Substitutions in a minibinder against CoA-binding protein

The target is a CoA-binding protein from Actinomycetota.

Target sequence: MLKERAAVIAVVGATDHLEKYGAIIYRDLKGRGHRVLAVNPNTETVDDDPAYPSLRDLPEKPDIVDFVVPADIGLGVAKTAVASGLNNIWLQPGAESRELISFLEQSGLDYDYDSCIMVQARHARASR

Starting binder sequence: RSLDNMTPEEVYRIFRSGSDSAEFVLRYLAERGLPVDPEELYELMAELHRLFREAGDDPEEFYDAARRFMERVAAAR

Computed backbone of the complex, before any changes:
Amino acid sequence: MLKERAAVIAVVGATDHLEKYGAIIYRDLKGRGHRVLAVNPNTETVDDDPAYPSLRDLPEKPDIVDFVVPADIGLGVAKTAVASGLNNIWLQPGAESRELISFLEQSGLDYDYDSCIMVQARHARASR
Amino acid sequence: RSLDNMTPEEVYRIFRSGSDSAEFVLRYLAERGLPVDPEELYELMAELHRLFREAGDDPEEFYDAARRFMERVAAAR
Repeated sequence: MLKERAAVIAVVGATDHLEKYGAIIYRDLKGRGHRVLAVNPNTETVDDDPAYPSLRDLPEKPDIVDFVVPADIGLGVAKTAVASGLNNIWLQPGAESRELISFLEQSGLDYDYDSCIMVQARHARASR
Repeated sequence: RSLDNMTPEEVYRIFRSGSDSAEFVLRYLAERGLPVDPEELYELMAELHRLFREAGDDPEEFYDAARRFMERVAAAR
């Protein structure tokens, strides 16, 4: 794997509630050296970083959009991702649903829910 | 907050949420002194949600499968 920089990852559902999956994932990706962008309409910061209410408010285009929200919330976010020209959707366990996956397929987006983003990011970074 | 203290319907409701299931898994492991890193948590969550989907609308089927899986995880550590 020939990556010279950390991936830019938008984490939809990032939070400061440390027992929540969105908090664990955000901090783990950040600790691995990735540039992480917090998407959460209910807070202004996550792990002392700015949080943005929507994918369209992000200060730069992410390489990956990681979903850590219930699937019914995720459908709306996926529609915003299409409208914003984003791609490479990763659905964490519990974020997937038939309706959301059907939407992603019909929209032609690249998506994955069978692989751990933290494992894939580690392999890419380390090039072991 | 172990699976031993919860009904199948309560456990099913947590996994139907998705977002609450990670907290449940972390508490289950913490009560048993079993630390987990984020990658291990992902692997546990992925399997539990696979079992949840396979059980469909049957809380007892999911509960039994999940309990056996988590007991095996705990025993291997």

Every structure and binding effect here is computed, not measured.

1. The thing to know about S19P is that it greatly strengthens the predicted interaction with the target. The starting binder has no reliable placement, but with proline in helix 2 it settles against target loop residues V68, V69, G94 and A95. A compact, rigid ring probably suits this nonpolar patch better than serine's hydroxyl. This mutant becomes the working design.

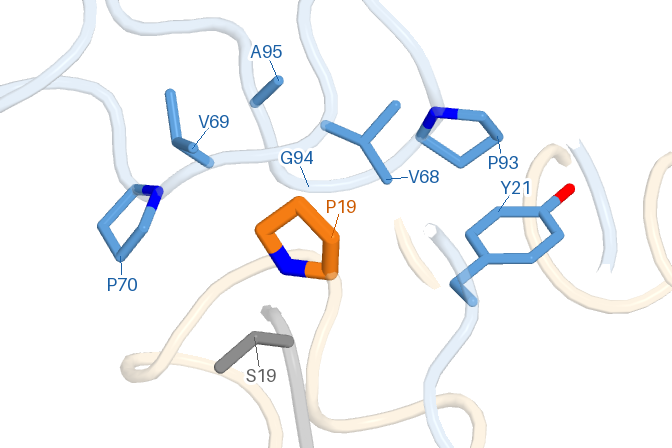
S19P, with the old side chain gray, the new one orange and target residues, including V68, V69, G94 and A95, blue. Here and below, any dashes link polar atoms that lie close in one sampled model; the text counts only contacts that most of the models share.

2. The way I see it, G18Y is a large loss for predicted binding. This binder loop glycine only grazes target G94, whereas tyrosine also reaches Y21, V68 and V69 and hydrogen-bonds to the P93 backbone. However, binder P19 loses target V68, V69 and A95, so the tyrosine seems to displace its neighbor. We keep glycine.

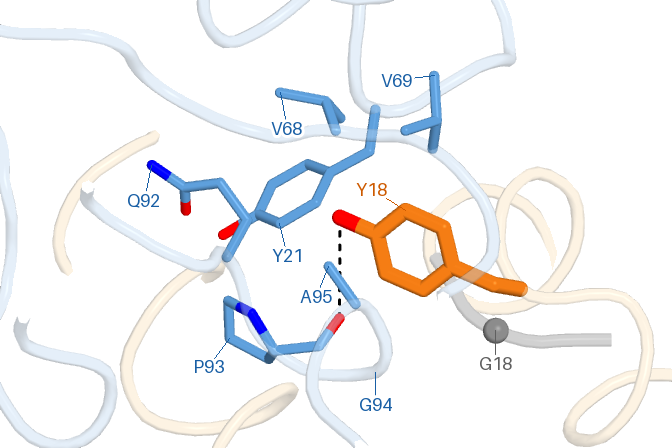
G18Y near target Y21, V68, V69, P93 and G94.

3. The computed binding call for P38A/E39K/A46I, all in helix 3, is a loss. Alanine keeps the proline's contact with target D28 but gives up I24 and M118. Lysine leaves target V119 and brushes R32, another positive residue, while isoleucine meets target S115 and C116. Neighboring contacts shift too, so no single substitution takes the blame, and none is kept.

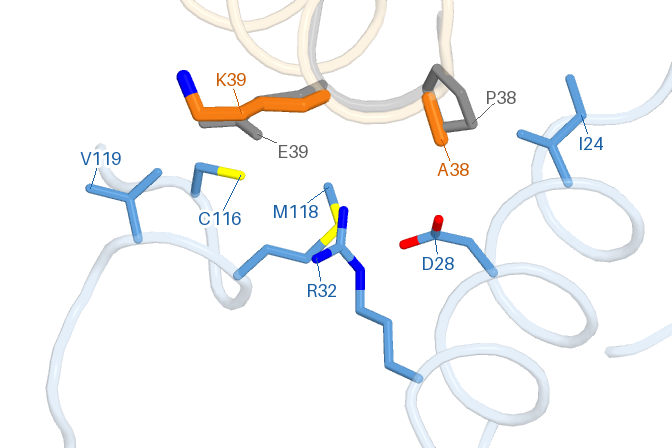
P38A/E39K near target I24, D28, R32, M118 and V119.

4. The thing to know about A22M is that it sharply weakens the modelled interaction. Alanine in helix 2 rests against target Y21, and with methionine the binder has no dependable placement. There may be room for little more than a methyl group, and alanine stays.

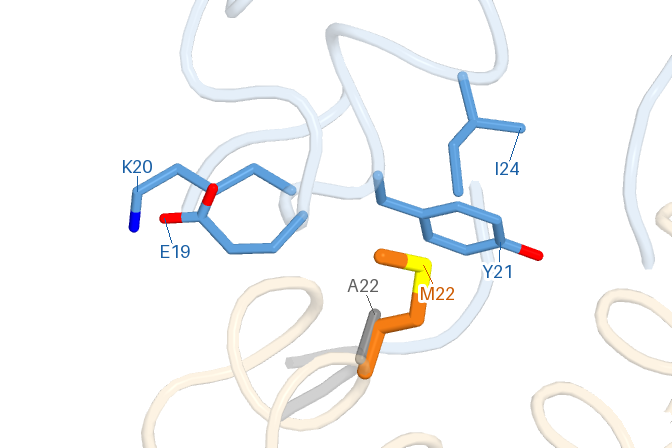
A22M beside target E19, K20, Y21 and I24.

5. As I see it, R50E is a heavy loss for predicted binding. This helix 3 arginine has no lasting target contact, yet reversing its charge leaves the binder's position uncertain. Repulsion from nearby target D114 is plausible, though the contacts don't establish it.

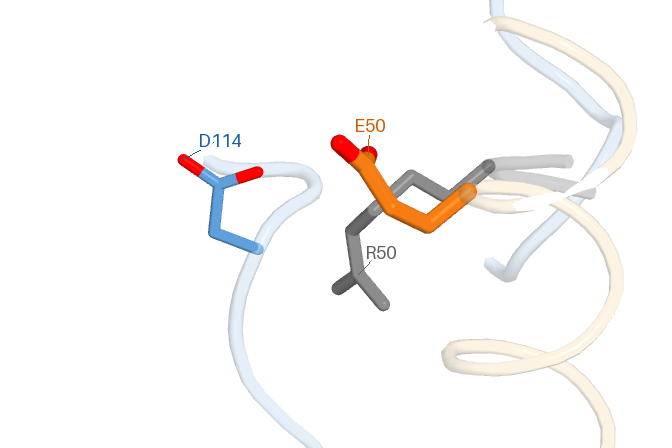
R50E with target D114.

6. The binding call for A22D is a large predicted loss. Alanine's fit against target Y21 gives way to a complex with no clear arrangement. Burying a charge against an aromatic ring is costly, and since methionine also fares badly, this position seems to want something both small and nonpolar.

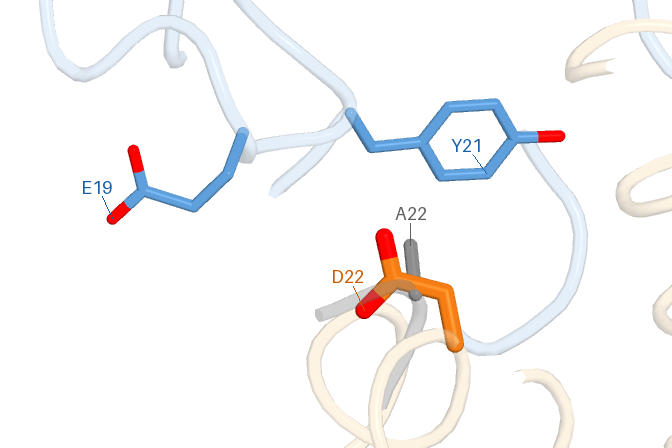
A22D beside target E19 and Y21.

7. The thing to know about R50Y is that it weakens the predicted interaction. Neither side chain holds a steady target contact, but binder Y42 loses its packing and backbone hydrogen bond with target C116. The cost may therefore be indirect, and arginine stays.

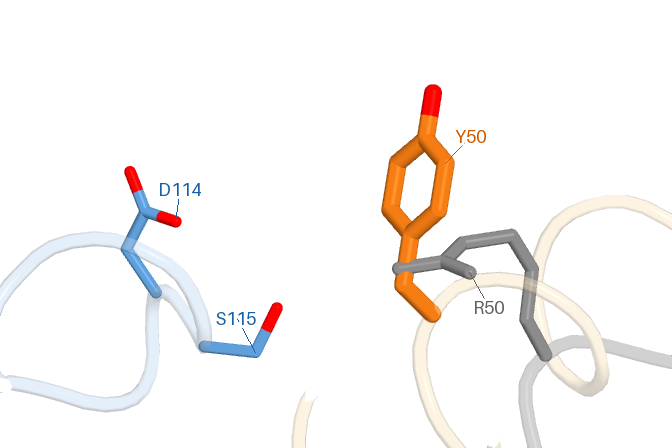
R50Y with target D114 and S115.

8. The way I see it, P19F is a major loss for modelled binding. Phenylalanine keeps all the proline's partners and adds target P70 and P93. Meanwhile, binder H49 comes off target G94, and binder R53 off target E96. The larger ring may prop helix 3 away, so the working design still carries only S19P.

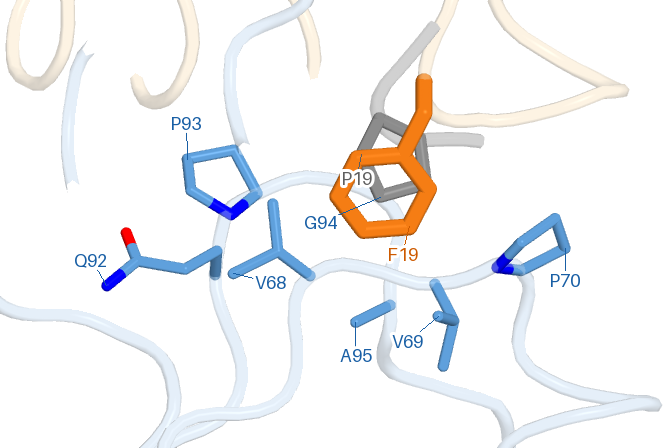
P19F among target V68, V69, P70, P93, G94 and A95.

9. The computed binding call for L26H/Y42G/A46G is a gain. In helix 2, histidine loses leucine's light touch on target E19 and I24. In helix 3, removing Y42 sacrifices backbone hydrogen bonds to target S115 and C116, and both glycines merely skim the surface. In return, binder E43 packs against target V119, binder R50 hydrogen-bonds to the backbone of target D114, and binder R53 forms a salt bridge with that aspartate. Less bulk may let the helix seat better, though this mutant cannot separate the substitutions. All three enter the working design.

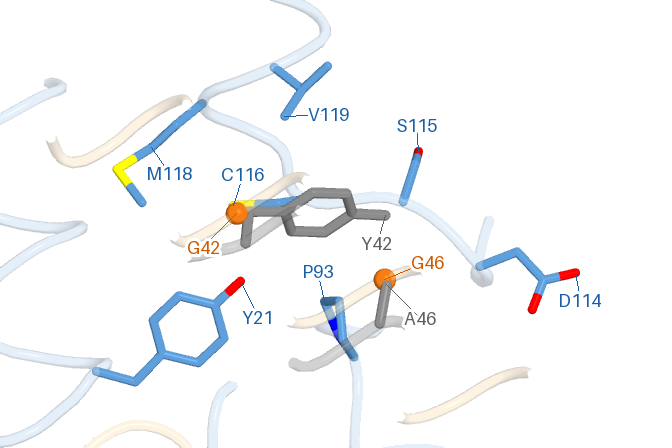
Y42G/A46G facing target Y21, P93, D114, S115, C116 and V119.

10. The thing to know about G46I is that it greatly weakens predicted binding. Glycine lightly touches target P93 and D114. Isoleucine presses against S115 and C116, and binder R50 loses its hydrogen bond to D114. The branched side chain probably acts as a wedge, so we keep glycine.

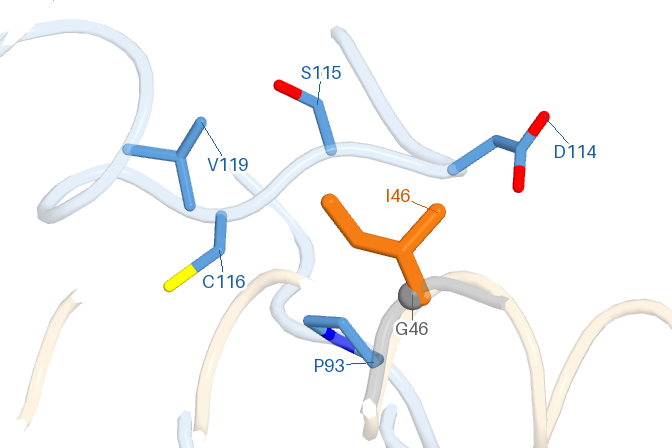
G46I facing target P93, D114, S115 and C116.

11. To my eye, M45R/H49F/R68E is a large loss for computed binding. In helix 3, arginine keeps methionine's contact with target Y21 but trades packing against P93 for a backbone hydrogen bond. Phenylalanine, like histidine, lies against target P93 and G94, and binder position 68 in helix 4 has no steady partner either way. Putting charge in a nonpolar spot may be the cost, but that isn't isolated. None is carried forward.

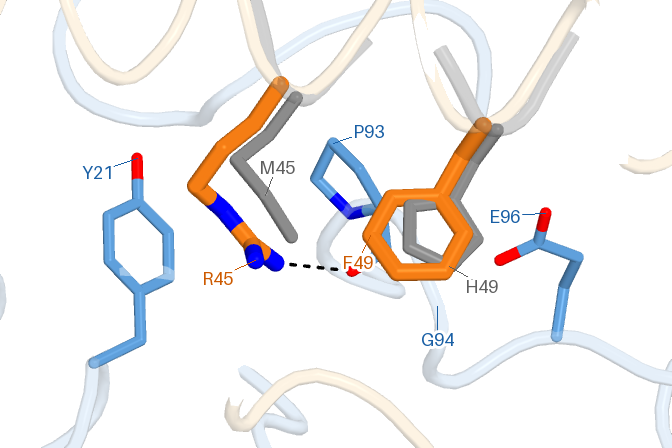
M45R/H49F near target Y21, P93, G94 and E96.

12. The binding call for G42H is a steep predicted loss. Glycine skims target Y21, P93, C116 and V119, while histidine leaves the binder without a reliable placement. Crowding is possible, but an earlier working design accommodates tyrosine here, so size alone is unlikely to explain it. Glycine stays.

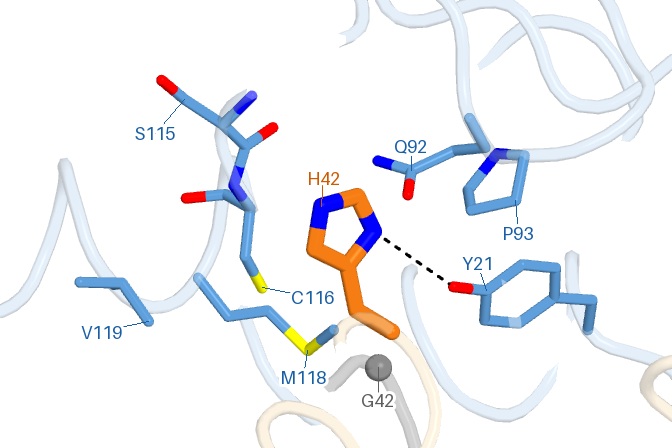
G42H among target Y21, P93, C116 and V119.

13. The thing to know about M45W is that it severely weakens the modelled interaction. Tryptophan retains target Y21 and P93 and adds Q92. Along helix 3, though, binder P38 loses target D28, binder E43 loses target V119, and binder R53 loses its salt bridge to target D114. Flexible methionine, which we keep, seems to fit where a broad ring shifts the helix.

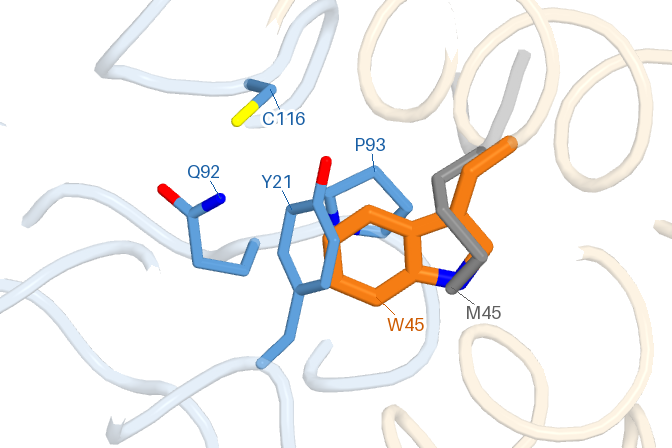
M45W near target Y21, Q92, P93 and C116.

14. The way I see it, R50H is a large loss for predicted binding. In this working design, arginine lies against target D114 and hydrogen-bonds to its backbone. Histidine makes no lasting contact, and binder R53 stops packing against target E96. Shorter and mostly neutral, histidine probably lacks the reach and charge, so arginine stays.

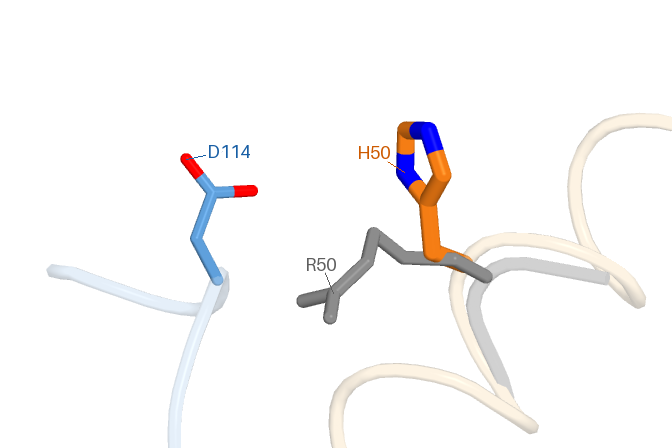
R50H with target D114.

15. The computed binding call for E23A/E43R/H49N is a large loss. Beforehand, binder E23 sits against the like-charged target E19, binder E43 forms a salt bridge with target R122, and binder H49 covers target P93 and G94. Afterward, the binder cannot be placed with confidence. Repulsion between the new arginine and R122 could outweigh any relief near E19, but the effects are entangled, and we keep none of the three.

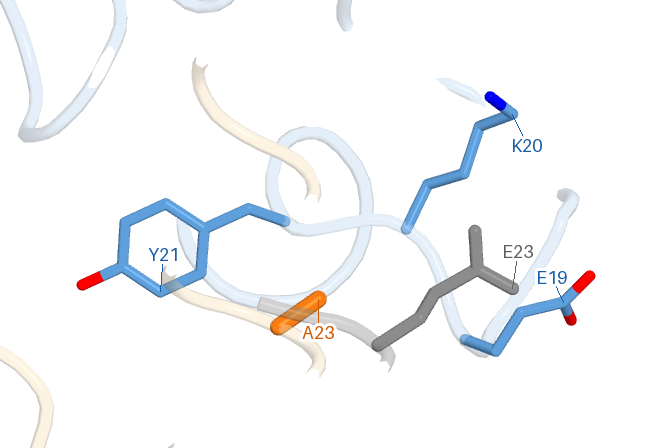
E23A beside target E19, K20 and Y21.

16. The thing to know about H26L is that it strengthens the predicted interaction. Histidine has no steady target partner, whereas the restored leucine brushes target E19 and I24, and binder L41 regains target Y21. With such light direct contact, leucine may help mainly by positioning its neighbors. We keep it.

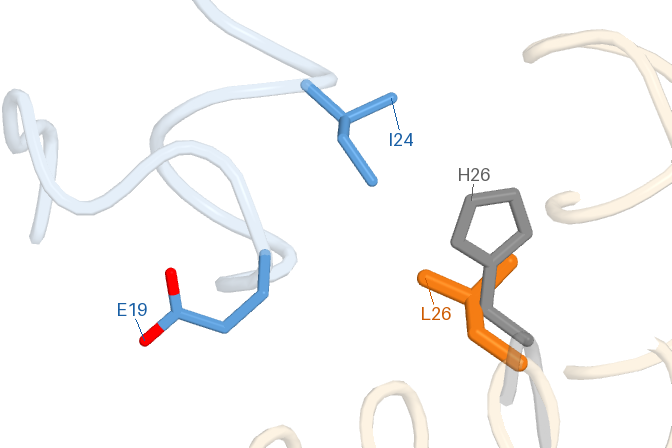
H26L beside target E19 and I24.

The best design overall carries S19P/Y42G/A46G and is predicted to bind far better than the start. With leucine restored, the gain beyond S19P belongs to the glycine pair, although their separate shares are unknown.

Final sequence: RSLDNMTPEEVYRIFRSGPDSAEFVLRYLAERGLPVDPEELGELMGELHRLFREAGDDPEEFYDAARRFMERVAAAR

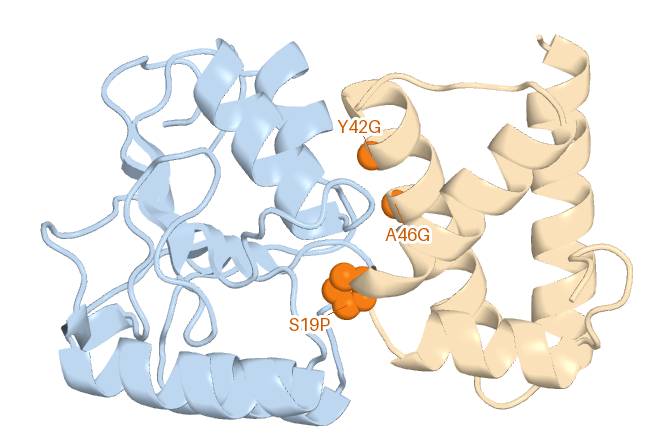
The whole final complex, with the target pale blue, the binder pale orange and side chains that differ from the start as orange spheres.

So what does this target want from a binder? On helix 2, the predictions favor proline at 19 against the target's V68, V69, G94 and A95, a small nonpolar residue at 22 against target Y21, and leucine over histidine at 26. Binder D20 and E23 pair with target K20, though neither is tested alone.

On helix 3, they favor glycines at 42 and 46, flexible nonpolar methionine at 45 against target Y21 and P93, and arginine at 50 reaching target D114. The modelled interface also uses binder P38, L41 and H49 for packing. Complementary charges complete it, with binder E39 and E43 meeting target R122, E39 also meeting target R32, and binder R53 meeting target E96 and D114.

The predictions disfavor added bulk at binder positions 18, 22 and 46, large aromatic rings at 19 and 45, histidine at 42, and negative charge at 22 or 50. A bigger side chain that gains contacts of its own repeatedly costs its neighbors theirs, so the favored residues are those that let both helices stay seated.